# Fitting a minibinder to an HNH homing endonuclease

The surface covered on this HNH homing endonuclease spans helices, strands and loops, mixing charged and polar side chains with aromatic ones. A helical minibinder of 94 residues lies across it.

Target: MKKENEIWKVIPNYENYEASNFGRIRSIDRVVKRDRYTTRKIKGKILQQFAKNSGYLQVNLSKNGKIETKTVHRLVAITFLENTNNYTDVNHKDENKHNNNINNLEWCTRKYNMNYNKLPLKKYKKVLKFNKEGCLLCIYTSLKEAAELSNLSKSTISGYCNNLHKDPNGYIWKYETKK

Starting binder: MSYEEVLRLTDELLRAREAEEYRRKGSEIMAEVSRLPGEDPELMYEVDQADTAAELLAVYVNQGSPLAVKTRETVQRLGREVRELVLRRIREQQ

All structures and binding outcomes here are predictions from modeled interfaces, not measurements. Each variant is built on and compared with the reference, the best design so far. Mutated residues belong to the binder, and their contact partners to the target.

## Variant 1

Q: Ser27 hydrogen-bonds to Glu68 and Lys70, while Thr52 bonds to Arg74 and touches Thr88 and Trp107. What does Ser27→Phe/Thr52→Gln do?

A: Predicted binding is far weaker. Phe27 touches only Glu68 and Gln52 only Arg74. Losing the hydrogen bonds of two small hydroxyl side chains is the likely cost.

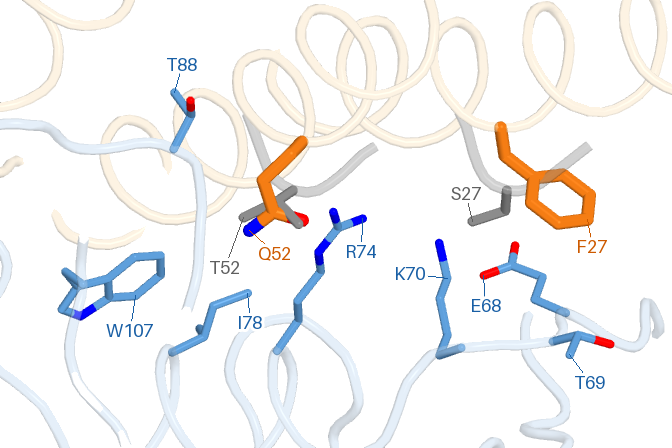
Ser27→Phe/Thr52→Gln near Glu68, Lys70, Arg74 and Trp107, with old side chains gray, new ones orange and target residues blue. Each close-up shows one of several predicted models, with close polar atoms joined by dashes; a bond that most other predictions lack is treated as absent in the text.

## Variant 2

Q: Glu46 forms a salt bridge with Arg110, and Asp51 with Lys70. How does Glu46→Leu/Asp51→Arg fare?

A: It badly underperforms in silico. No reliable pose emerges, plausibly because both acids disappear and a positive charge would face Lys70.

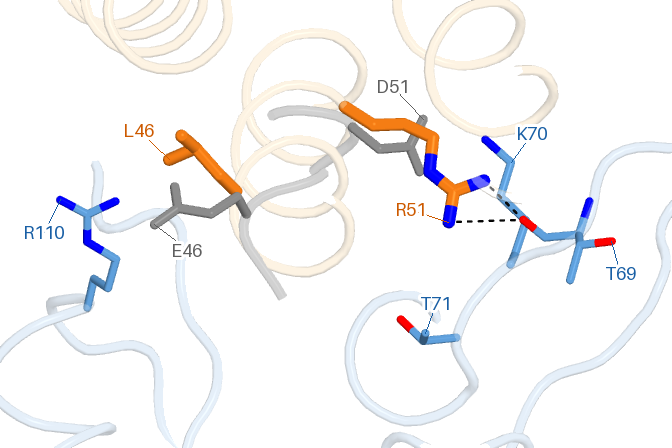
Glu46→Leu/Asp51→Arg near target Lys70 and Arg110.

## Variant 3

Q: Met44 grazes Gln58, while Tyr45 hydrogen-bonds to Asp89 and Asn113. What follows from Met44→Phe/Tyr45→Glu?

A: Predicted affinity is higher, and this becomes the reference. Phe44 rests against Ser54, Gln58 and Thr71, and Glu45 bonds to Tyr56. Together these contacts may outweigh the lost tyrosine bonds and repulsion from Asp89.

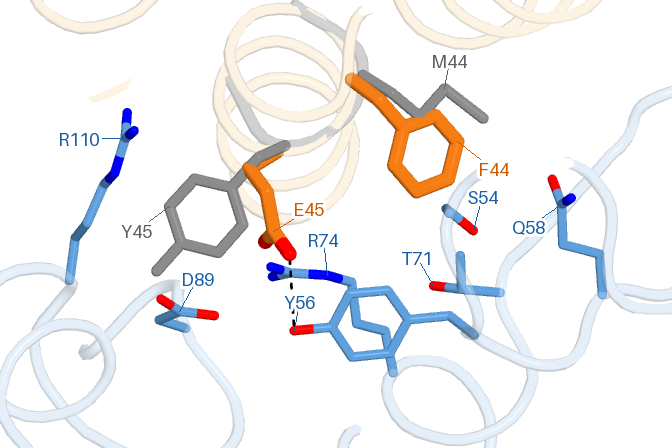
Met44→Phe/Tyr45→Glu near target Tyr56, Gln58, Thr71 and Asp89.

## Variant 4

Q: Glu20 brushes Lys63 and Asn64, and Phe44 meets Ser54, Gln58 and Thr71. What about Glu20→Leu/Phe44→Tyr?

A: The pair is expected to hurt greatly. Leu20 finds no lasting contact, while Tyr44 keeps the packing and adds a hydrogen bond to Gln58. The contacts do not explain the drop.

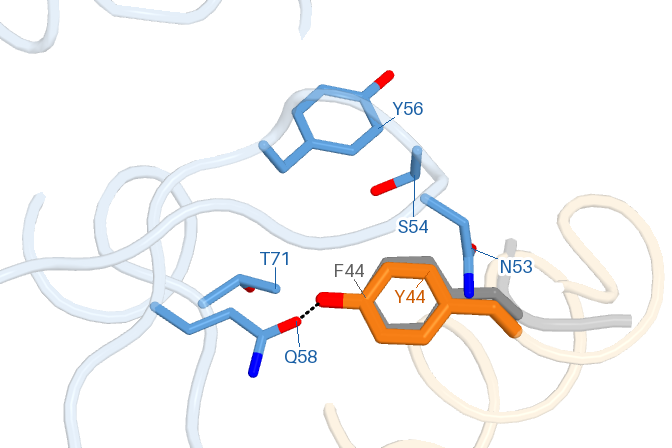
Phe44→Tyr near target Ser54, Gln58 and Thr71.

## Variant 5

Q: Gln49 hydrogen-bonds to Thr88 and touches Arg110; Glu55 bonds to Asn13 and Tyr14 and pairs with Lys70. How does Gln49→Asp/Glu55→Asp compare?

A: Predicted binding is weaker. Asp49 trades its partners for like-charged Asp89, and Asp55 keeps Lys70 but loses Tyr14. The shorter side chains probably place their charges poorly.

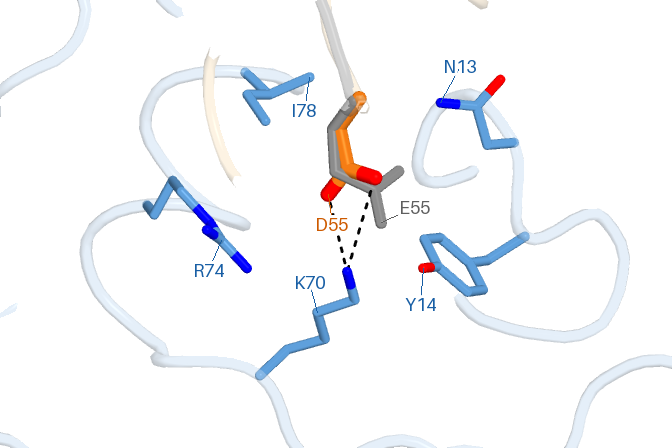
Glu55→Asp near target Asn13, Tyr14 and Lys70.

## Variant 6

Q: Glu45 hydrogen-bonds to Tyr56, and Leu56 leans on Trp107. What does Glu45→Gln/Leu56→Phe bring?

A: Predicted affinity is much lower. Gln45 touches Tyr56 without the bond, while Phe56 adds Ile78 and Asn83. The ring may crowd this spot, though the contacts leave the cause unclear.

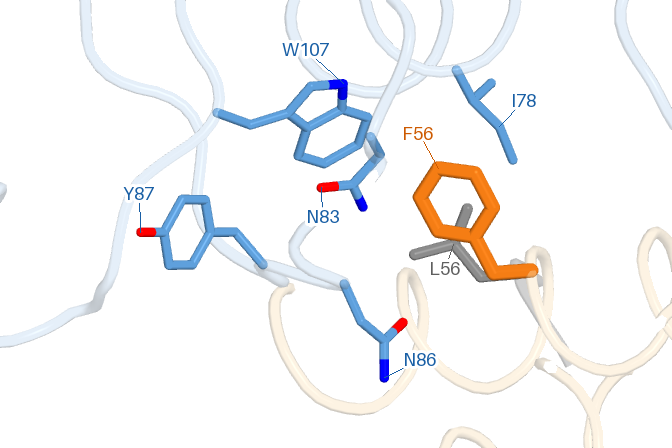
Leu56→Phe near target Ile78, Asn83 and Trp107.

## Variant 7

Q: Glu39, in a loop, touches Asn53, and Glu55 engages Asn13, Tyr14 and Lys70. What happens with Glu39→Gln/Glu55→Ala?

A: Predicted binding is about the same, so the reference stays. Gln39 still touches Asn53, and Ala55 keeps only a backbone bond to Asn13. Perhaps the bonds of Glu55 barely repay the cost of shedding water near negative Glu68.

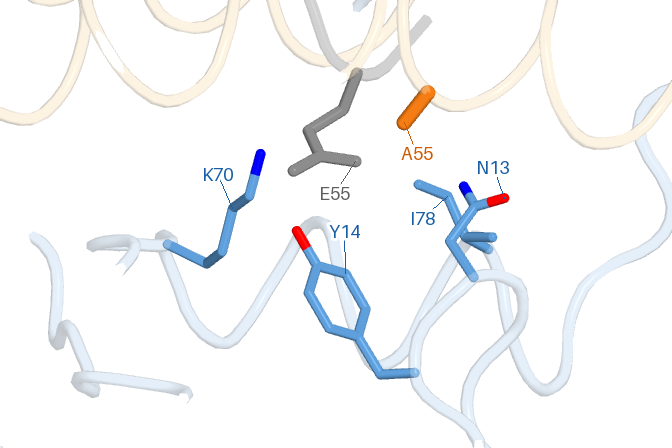
Glu55→Ala near target Asn13, Tyr14 and Lys70.

## Variant 8

Q: Ser27 bonds to Glu68 and Lys70, and Val59 skims Pro12 and Asn13. How does Ser27→Glu/Val59→Gln do?

A: It is predicted to diminish binding sharply. Gln59 meets Pro12. Glu27 pairs with Lys70 and bonds to the Thr69 backbone, but repulsion from neighboring Glu68 may outweigh those gains.

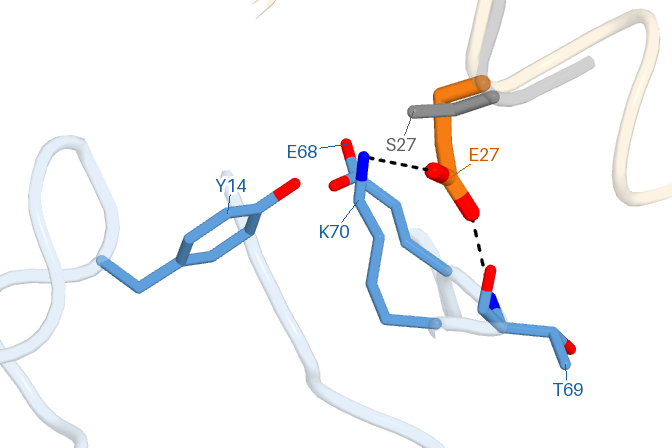
Ser27→Glu near target Glu68, Thr69 and Lys70.

## Variant 9

Q: Ser34 makes a backbone hydrogen bond to Lys52, and Glu55 bonds to Asn13, Tyr14 and Lys70. What comes of Ser34→Tyr/Glu55→Phe?

A: The variant underperforms in silico. Tyr34 lies against Phe50 and Lys52, and Phe55 swaps polar bonds for contact with Tyr14, Leu75 and Ile78. Added bulk may disturb neighbors, since binder Arg23 loses contact with Asn13.

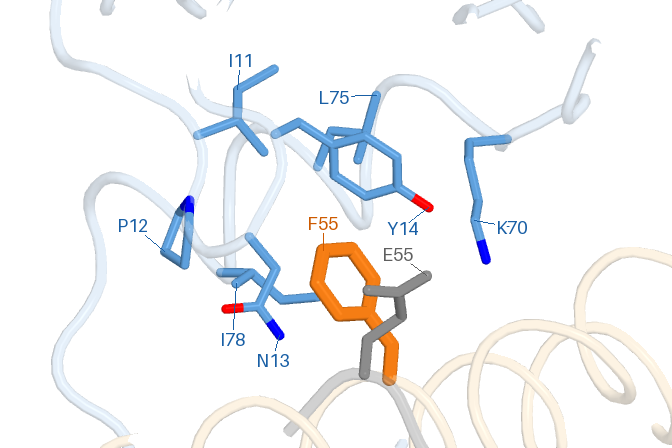
Glu55→Phe near target Tyr14, Leu75 and Ile78.

## Variant 10

Q: Ala58 hardly reaches Asn13, and Val59 only grazes Pro12 and Asn13. What does Ala58→Asp/Val59→Ala change?

A: Predicted binding is much weaker. Asp58 presses against Asn13, Ala59 stays marginal, and binder Ser27 loses its bond to Glu68. An unpaired charge at the interface could be responsible.

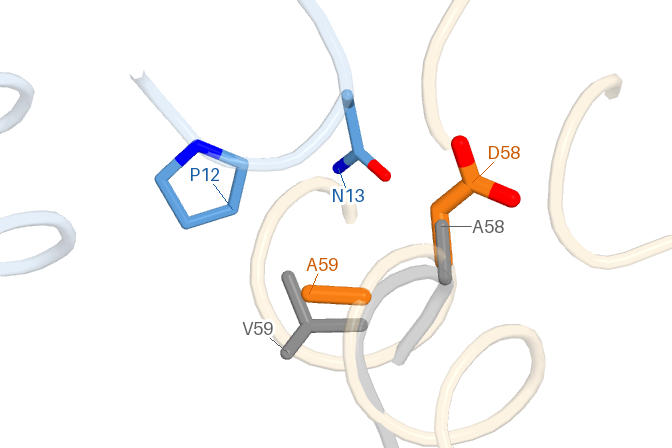
Ala58→Asp/Val59→Ala near target Pro12 and Asn13.

## Variant 11

Q: With Glu39 on Asn53 and Glu55 among Asn13, Tyr14 and Lys70, how does Glu39→Ile/Glu55→Met fare?

A: Predicted affinity is essentially unchanged, and the reference stands. Ile39 keeps Asn53, while Met55 touches Lys70 and Ile78, so packing may substitute for polar bonds.

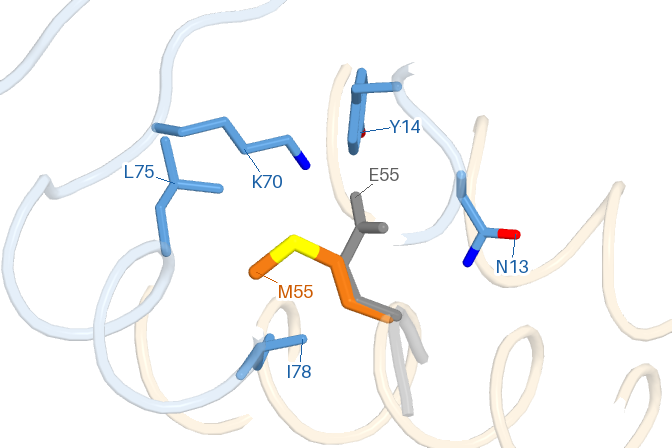
Glu55→Met near target Lys70 and Ile78.

## Variant 12

Q: Asp48 hydrogen-bonds to Thr71 and forms a salt bridge with Arg74, as Glu55 does with Lys70. What about Asp48→Pro/Glu55→Lys?

A: These mutations are expected to hurt severely. The binder cannot be placed with confidence. Proline probably distorts its third helix, and lysine may repel Lys70.

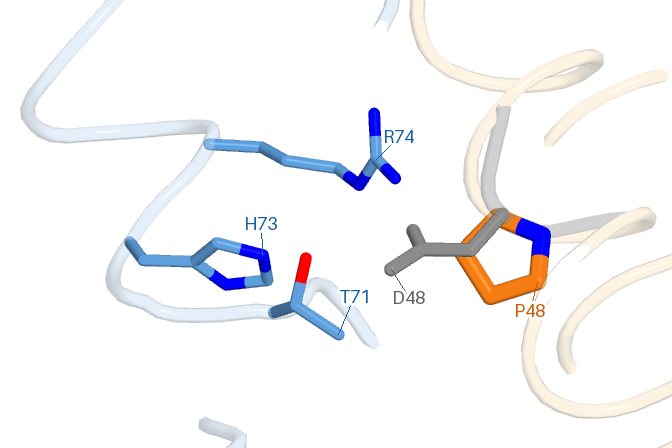
Asp48→Pro, laid onto the reference's pose, near target Thr71, His73 and Arg74.

## Variant 13

Q: Ser34 has its backbone bond to Lys52, and Gln49 contacts Thr88 and Arg110. What does Ser34→Asn/Gln49→Glu do?

A: It is predicted to boost binding and becomes the reference. Asn34 adds hydrogen bonds to Asn53 and Gln58. Glu49, although near Asp89, forms a salt bridge with Arg110 that the shorter Asp49 never made. Either mutation could account for the gain.

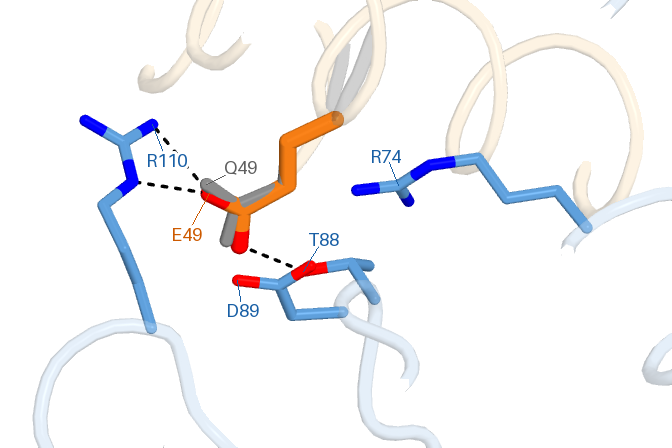
Gln49→Glu near target Thr88, Asp89 and Arg110.

## Variant 14

Q: Glu45 now rests on Ser54 and Tyr56, and Ala53 scarcely meets Thr88. How does Glu45→Tyr/Ala53→Met compare?

A: It outperforms the reference in silico, and both mutations carry forward. The restored Tyr45 bonds to Asp89 and Asn113 and touches Tyr56 and Met114, while Met53 reaches Asn86 and Thr88. Together they likely cover this patch more fully.

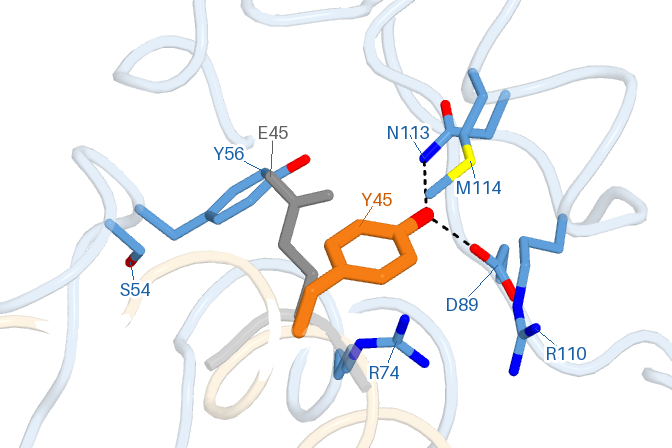
Glu45→Tyr near target Tyr56, Asp89, Asn113 and Met114.

## Variant 15

Q: Tyr45 hydrogen-bonds to Asp89 and Asn113, and Glu55 to Asn13 and Tyr14. What follows from Tyr45→Phe/Glu55→Leu?

A: Predicted binding holds roughly level, and neither mutation is kept. Phe45 touches only Asp89, while Leu55 meets Asn13, Tyr14 and Ile78. The lost bonds may be worth little, or leucine's packing may offset them.

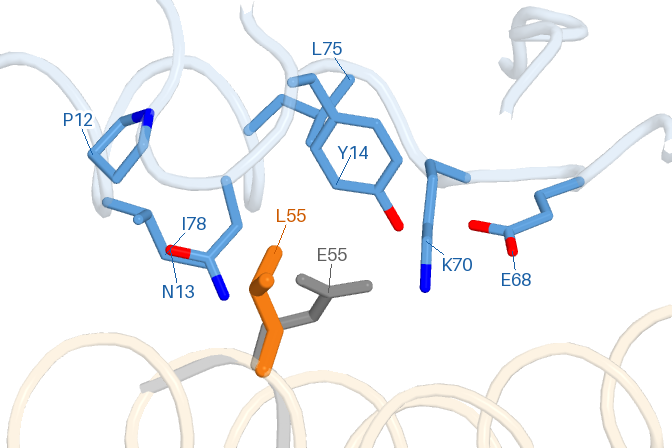
Glu55→Leu near target Asn13, Tyr14 and Ile78.

## What this target wants

The best design is variant 14, with far stronger predicted binding than the start. Its net mutations are Ser34→Asn/Met44→Phe/Gln49→Glu/Ala53→Met.

Final binder: MSYEEVLRLTDELLRAREAEEYRRKGSEIMAEVNRLPGEDPELFYEVDEADTMAELLAVYVNQGSPLAVKTRETVQRLGREVRELVLRRIREQQ

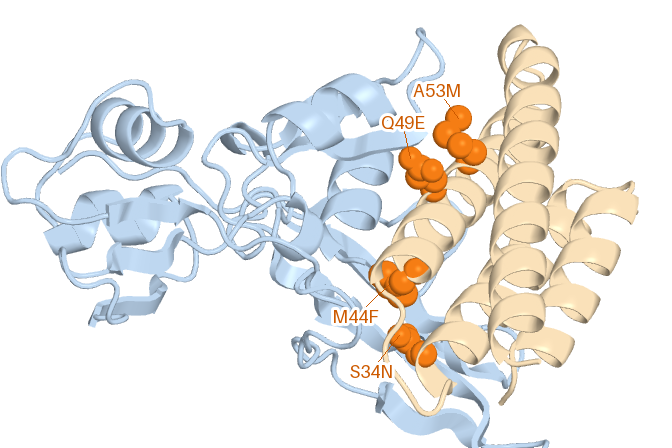
The final complex, with the target pale blue, the binder pale orange and side chains that differ from the start as orange spheres.

Because mutations came in pairs, preferences at single positions are inferences. On the binder's third helix, the predictions favor acids that reach the target's positive charges: Asp48 for Arg74, Glu49 for Arg110 and Asp51 for Lys70. Around these, they favor packing from binder Phe44, Met53, Leu56 and an aromatic ring at 45, with compact Thr52 bonding to Arg74. On the second helix, they favor the small hydrogen-bonding side chains Ser27 and Asn34.

Binder position 39 appears tolerant, and 55 accepts alanine, methionine or leucine despite glutamate's many contacts. The predictions disfavor variants with proline in the third helix, positive charges facing target Lys70, bulk or negative charge at 27, aspartate at 49, 55 or 58, or phenylalanine at 55 or 56.